Engineer: The target is a Helicobacter MmcQ/YjbR family DNA-binding protein: MKIFKSQNAKNLCIYAKEKYGDELEFLWKKSKNAILRKKKSKKWYAAFCVIDKTQLGLQEEGLVEIVNLKLDPQDVLAFVDNQKCFKAYHMNKKHWISILLEGDTLSLQELCGFLDESYALA

The starting binder is a nanobody, numbered sequentially rather than by an antibody scheme: QVQLVESGGGLVQPGGSLRLSCAASGFTLDDYLTTWVRQAPGKGPEWIADISYDGSPIRDDSTKGRFTISRDNAKNTLYLQMTSLKPEDTALYYCTASDHFGGGRGYGADYRGPGTQVTVSS

Modelled complex:
Amino acid sequence: MKIFKSQNAKNLCIYAKEKYGDELEFLWKKSKNAILRKKKSKKWYAAFCVIDKTQLGLQEEGLVEIVNLKLDPQDVLAFVDNQKCFKAYHMNKKHWISILLEGDTLSLQELCGFLDESYALA
Amino acid sequence: QVQLVESGGGLVQPGGSLRLSCAASGFTLDDYLTTWVRQAPGKGPEWIADISYDGSPIRDDSTKGRFTISRDNAKNTLYLQMTSLKPEDTALYYCTASDHFGGGRGYGADYRGPGTQVTVSS
Repeated sequence: MKIFKSQNAKNLCIYAKEKYGDELEFLWKKSKNAILRKKKSKKWYAAFCVIDKTQLGLQEEGLVEIVNLKLDPQDVLAFVDNQKCFKAYHMNKKHWISILLEGDTLSLQELCGFLDESYALA
Repeated sequence: QVQLVESGGGLVQPGGSLRLSCAASGFTLDDYLTTWVRQAPGKGPEWIADISYDGSPIRDDSTKGRFTISRDNAKNTLYLQMTSLKPEDTALYYCTASDHFGGGRGYGADYRGPGTQVTVSS
């Protein structure tokens, strides 16, 4: 069974299930990339994956879990700090932001708030 | 060579049925998220349905259950069964395949076919 290891990923999934009734969809055979989508419109509002830190522009190698979330373009520009929040991985960089789920990153409360905003914008 | 080739389109009367096929060569469809998308004249692309690597289909409610996506892994072919066709279903129908988030809902897919025209008219 494919699962994400970080506590933030697990807790975000619990939050999405409790609030929106949505569960992760693992749509690809060769990766554990997964998404959350709205029930009616089927639009994606969260994309979870494991990437090497260098793919975010960080100097250190090593795998890390991230989530991609939608924000207004002005908020994307405002929140990218290249420490916790990054230009989106594999998603439209104007409308999506990548957020670390491990290490020194946003609190769960902040992550849930971003998830809610992404859901509203999707 | 890697390609997707759609077939099965044509002119059909309202209430009719068509089965579209999308044959893949040079790669294995079940490694990918695969989708059907349509585009009517003067409109943007409209996602219809996707099917994950494990064969789990998802479709837009806008077709009200009239369209069913499926995949035959032995033939490396994706299908769209369309029934109760209406003039508003007239569009170019094409398939996509992606192993990454950027291909969600067909946007930014690794592979896209040229499409097959469906025209519903008396």

Where does it sit?

Analyst: On target strands and loops where hydrophobic L27, W28, W44 and M91 lie alongside basic R37, K42 and K70. All structures and effects on binding here are computed estimates, untested by experiment.

Engineer: Are the binder swaps D50→E and F101→Y together likely to strengthen binding?

Analyst: No, they probably weaken it. D50 in CDR2 forms a salt bridge with target R37, while F101 in CDR3 nestles among target residues including W28, I35, W44 and M91. The swaps lengthen the acid and add a hydroxyl in greasy surroundings. The variant has no reliable pose, and either could be responsible.

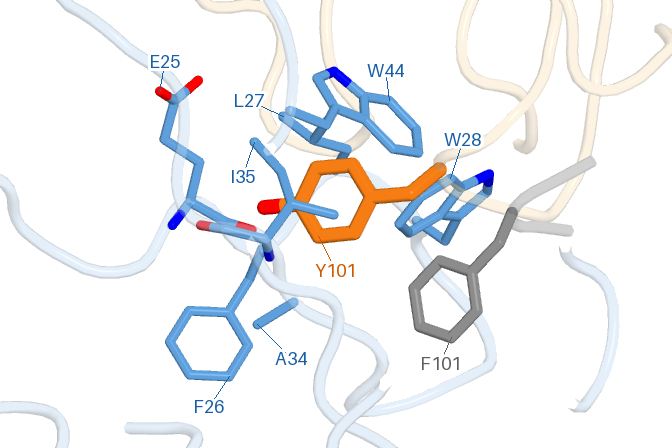
F101→Y is overlaid on the earlier pose near target W28, I35 and W44, with the old side chain gray, the new one orange and target residues blue. Throughout, dashed lines are the polar contacts of just the one model drawn; the text follows the consensus of the predictions, so the two can differ.

Engineer: Classify binding after Y32→M as increased, decreased or unchanged.

Analyst: Predicted to be decreased. This CDR1 tyrosine has no consistent target contact, and the methionine variant cannot be placed with confidence, so contacts don't explain the loss.

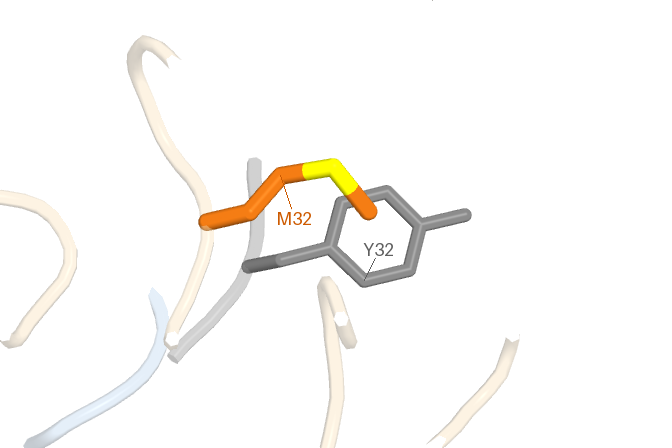
Y32→M is shown with no target residue close enough to draw.

Engineer: Tell me if I58→E compromises binding.

Analyst: Yes, predicted binding is compromised. I58 in CDR2 rests against target R37 and K42. Glutamate might seem suited to those positive charges, but no dependable pose emerges. The isoleucine may be serving the hydrocarbon stems of their side chains.

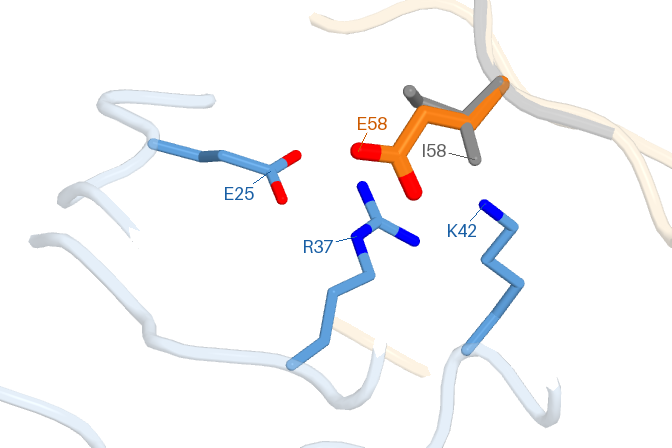
I58→E is overlaid near target E25, R37 and K42.

Engineer: Assess whether L33→A with G104→D damages binding.

Analyst: It does; modeled binding suffers. L33 in CDR1 lies against target L27, W28 and W44, while G104 in CDR3 only grazes that W44. The pair trims a hydrophobic side chain and replaces a flexible glycine with a charge. The new contacts are uncertain, and this variant can't separate the effects.

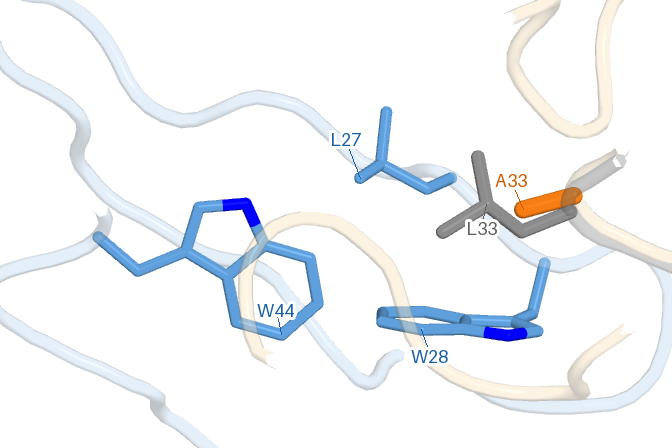
L33→A is overlaid near target L27, W28 and W44.

Engineer: Do D50→E and Y53→I strengthen the binder's hold?

Analyst: No, it is expected to weaken, and the pose is unresolved. Besides altering the acid that pairs with target R37, this removes a CDR2 ring lying along target L27, W28 and K29.

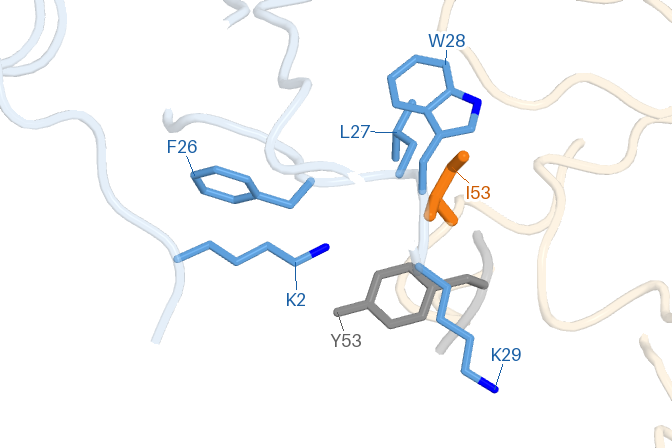
Y53→I is overlaid near target F26, L27, W28 and K29.

Engineer: Is Y53→I alone likely to strengthen binding?

Analyst: No, it probably weakens it too. Y53 also makes a backbone-to-backbone hydrogen bond with target L27. Isoleucine could keep that bond in principle, but its branched shape may substitute poorly for a flat ring. Without a trustworthy pose, that remains an inference.

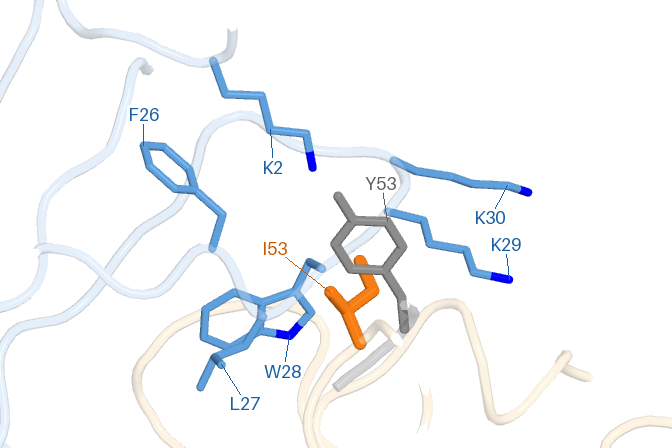
Y53→I is shown with target F26, L27, W28, K29 and K30.

Engineer: How would you classify binding with L33→A alone?

Analyst: Decreased, by prediction, with no settled placement. Alanine is probably too short to reach target L27, W28 and W44 as leucine does. This loss needs no help from G104→D.

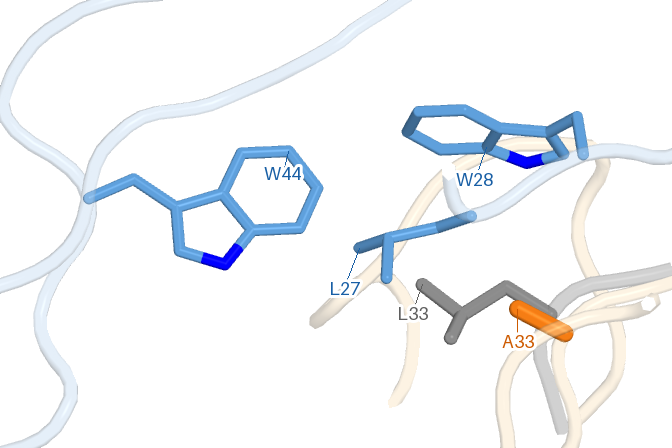
L33→A is overlaid beside target L27, W28 and W44.

Engineer: Tell me if S52→F with Y107→H compromises binding.

Analyst: Yes, it is expected to, so the starting design remains the running best. Little S52 in CDR2 sits against target L27, where phenylalanine might crowd the interface. Y107 in CDR3 has no persistent contact, but with the new pose uncertain, neither swap can be cleared.

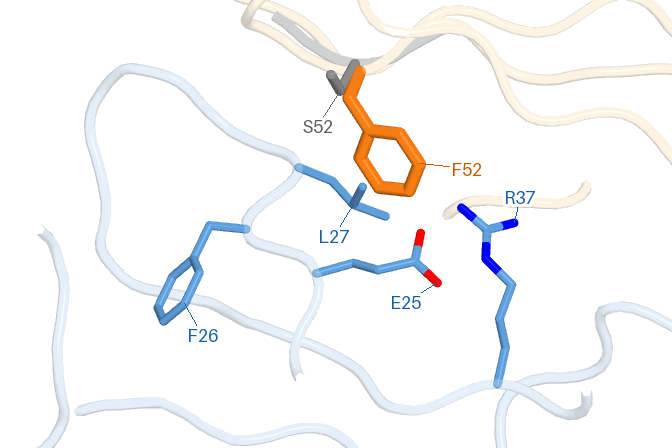
S52→F is overlaid near target E25, F26, L27 and R37.

Engineer: Assess whether D99→N with G103→D damages binding.

Analyst: It doesn't; predicted binding improves, and both CDR3 swaps enter the running best. Position 99 brushes target W28 before and after, and position 103 has no steady contact either way. Elsewhere, framework D61 gains a salt bridge with target K42. Relocating a negative charge along the loop may adjust how the binder sits, though the local contacts don't explain the gain.

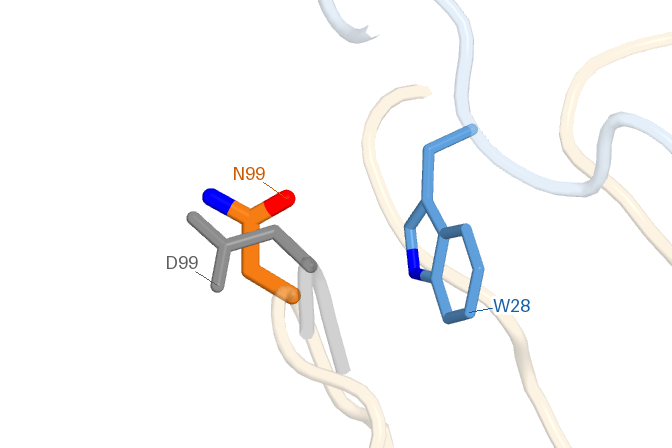
D99→N is shown with target W28.

Engineer: From there, do F101→Y and G102→L strengthen the hold?

Analyst: No, computed binding gets far weaker, with no credible pose. In the running best, F101 fills its hydrophobic pocket and G102 makes a backbone hydrogen bond with target H90. Leucine could restrict the loop's shape just where tyrosine adds polarity.

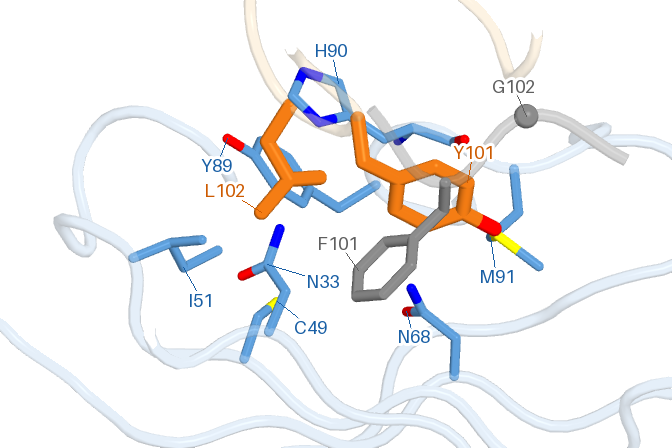
F101→Y and G102→L are overlaid near target N33, C49, Y89, H90 and M91.

Engineer: Are D50→W and F101→I likely to strengthen binding?

Analyst: No, they probably weaken it greatly. Tryptophan cannot reproduce the salt bridge to target R37, and isoleucine, though hydrophobic, lacks the ring that meets target W28 and W44. Either may matter, and neither new side chain can be located reliably.

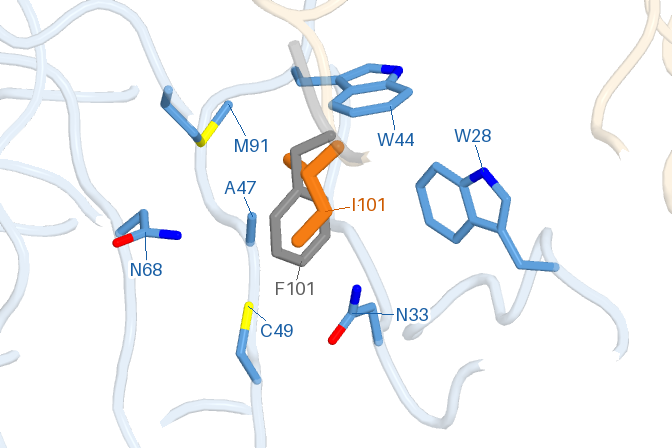
F101→I is shown with target W28, W44, A47, C49 and M91.

Engineer: Classify binding after N99→Y with F101→Y.

Analyst: Decreased in the prediction. Y99 skims target W28 and now K30. Y101 keeps target W28, W44, A47 and M91 but loses N33, I35, C49 and H90, suggesting a poorer fit. Binder D30 gains a salt bridge to target K29, and binder G104 a backbone hydrogen bond to target W44, yet these apparently don't compensate.

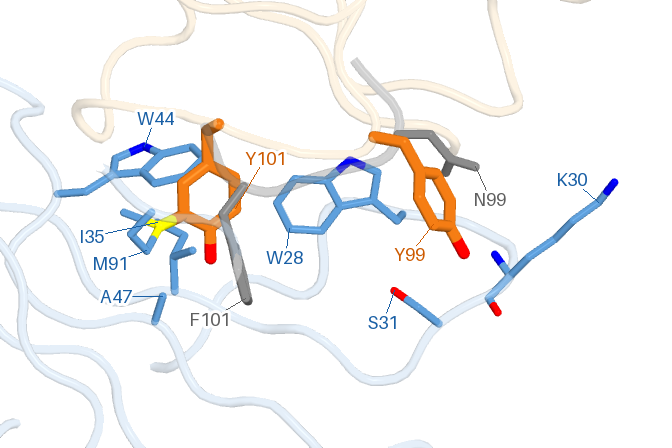
N99→Y and F101→Y are shown with target W28, K30, W44, A47 and M91.

Engineer: Tell me if I58→E with N99→L compromises binding.

Analyst: Yes, modeled binding is severely compromised, and the pose is indeterminate. I58 again gives up its hydrophobic surface beside target R37 and K42. N99 touches target W28 only lightly, but leucine there might disturb the loop, so the blame may be shared.

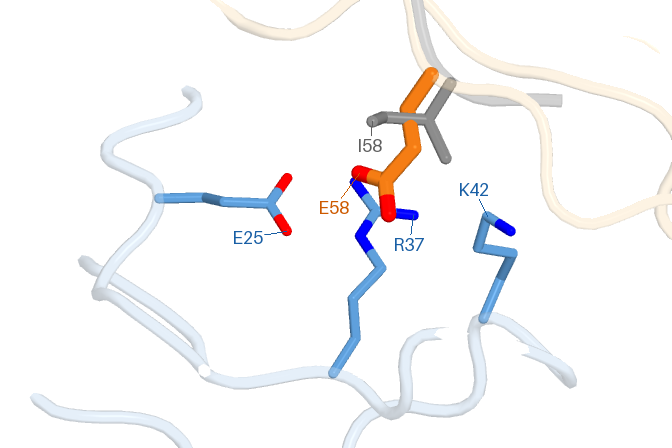
I58→E is overlaid beside target E25, R37 and K42.

Engineer: Assess whether Y53→L with F101→H damages binding.

Analyst: It does; predicted binding suffers badly. Leucine removes the ring along target L27, W28 and K29, while histidine offers a smaller, more polar ring to the pocket around target W44 and M91. No firm pose results, and packing plausibly deteriorates at both spots.

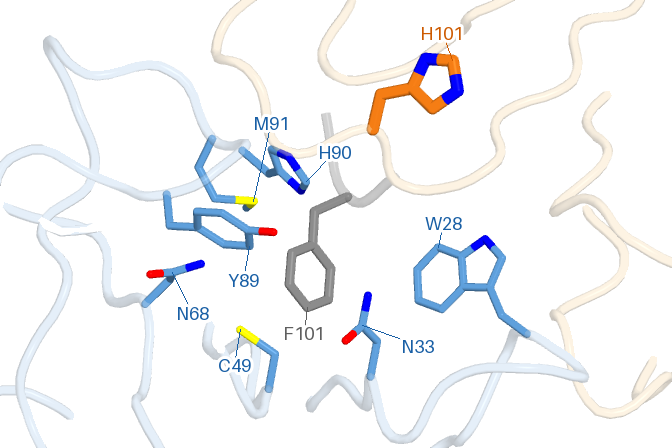
F101→H is overlaid near target W28, N33, C49, H90 and M91.

Engineer: Do L33→W and F101→N strengthen the hold?

Analyst: No, it is expected to weaken. L33 and F101 both lean on target W28 and W44. Tryptophan may be too bulky for the former spot and asparagine too small and polar for the latter, though their placement is unclear.

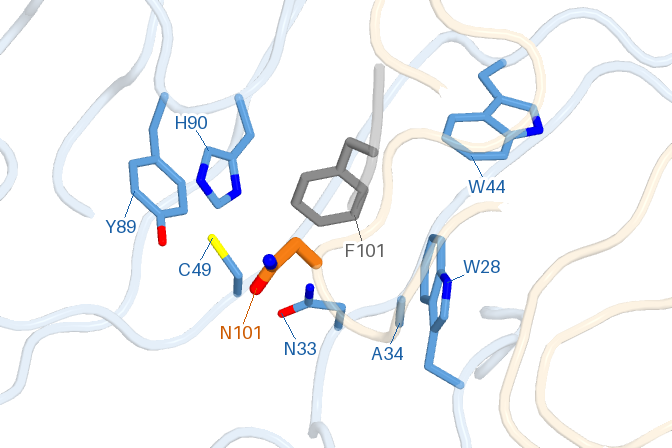
F101→N is overlaid near target W28, N33, W44, C49 and H90.

Engineer: Is D54→S likely to strengthen binding?

Analyst: Yes, likely, and it joins the running best. Neither residue at this CDR2 position makes a lasting target contact, so contacts offer no explanation. Removing a charge beside binder Y53 might favor the loop's bound shape.

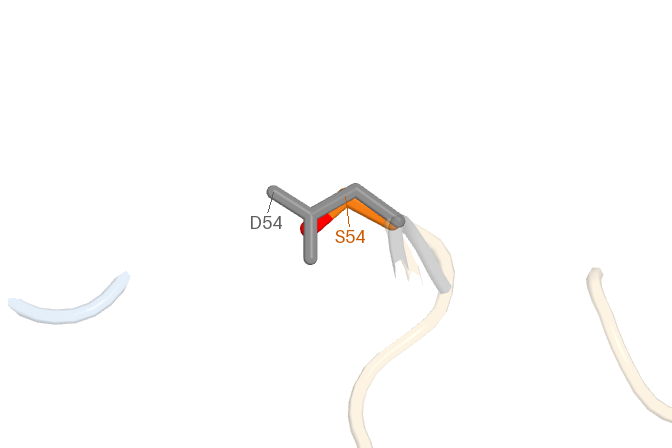
D54→S is shown with no target residue near enough to draw.

Engineer: Classify binding after Y32→M with R105→E.

Analyst: Predicted to be increased, and both are kept. R105 in CDR3 hydrogen-bonds to the backbone of target S41 and K42; E105 instead forms a salt bridge with target K70, plausibly suiting this lysine-rich surface. Binder H100 gains hydrogen bonds to target N33 and Y89 and packing against the latter, while binder G102 loses its backbone bond to target H90. Position 32 just grazes target W28 either way. Since Y32→M alone sets the starting design back, R105→E is the tempting explanation, but the background differs and no variant isolates it.

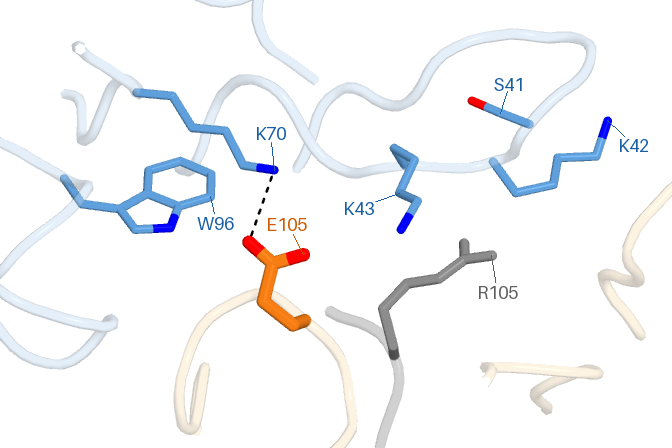
R105→E is shown with target S41, K42, K43, K70 and W96.

Engineer: Which design is best overall?

Analyst: The one carrying Y32→M, D54→S, D99→N, G103→D and R105→E: QVQLVESGGGLVQPGGSLRLSCAASGFTLDDMLTTWVRQAPGKGPEWIADISYSGSPIRDDSTKGRFTISRDNAKNTLYLQMTSLKPEDTALYYCTASNHFGDGEGYGADYRGPGTQVTVSS

It is predicted to bind far better than the start, with a confidently modeled interface in which binder G102 and D103 pair backbone to backbone with target M91 and N92.

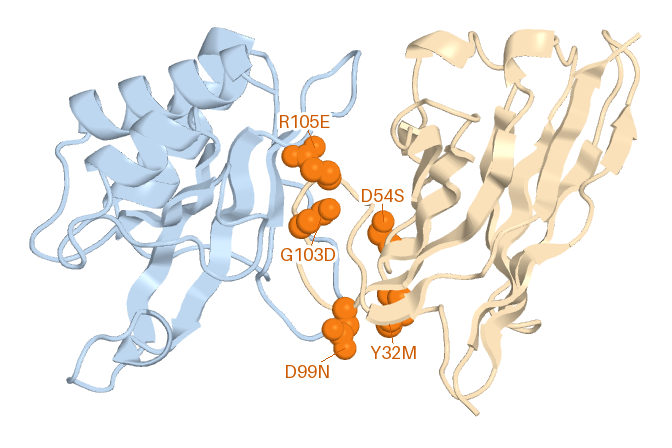
The whole final complex shows the target in pale blue and the binder in pale orange, with side chains that differ from the start as orange spheres.

Engineer: What does this target want from a binder?

Analyst: The predictions favor a closely fitted hydrophobic center around target L27, W28 and W44: leucine at binder 33, tyrosine at 53 and phenylalanine at 101. They also favor isoleucine at 58 against target R37 and K42. Around these, binder acids at 50, 61 and 105 pair with target R37, K42 and K70, while the binder backbone at 53, 102 and 103 bonds to the target's own.

They argue against shrinking 33, removing the ring at 53, or making 58 acidic simply because its neighbors are basic. Every variant altering binder D50, S52, F101 or G102 also fares worse, although always with a second swap, so those preferences are less certain. The predicted gains come from loop positions around the hydrophobic center, with the center itself left intact.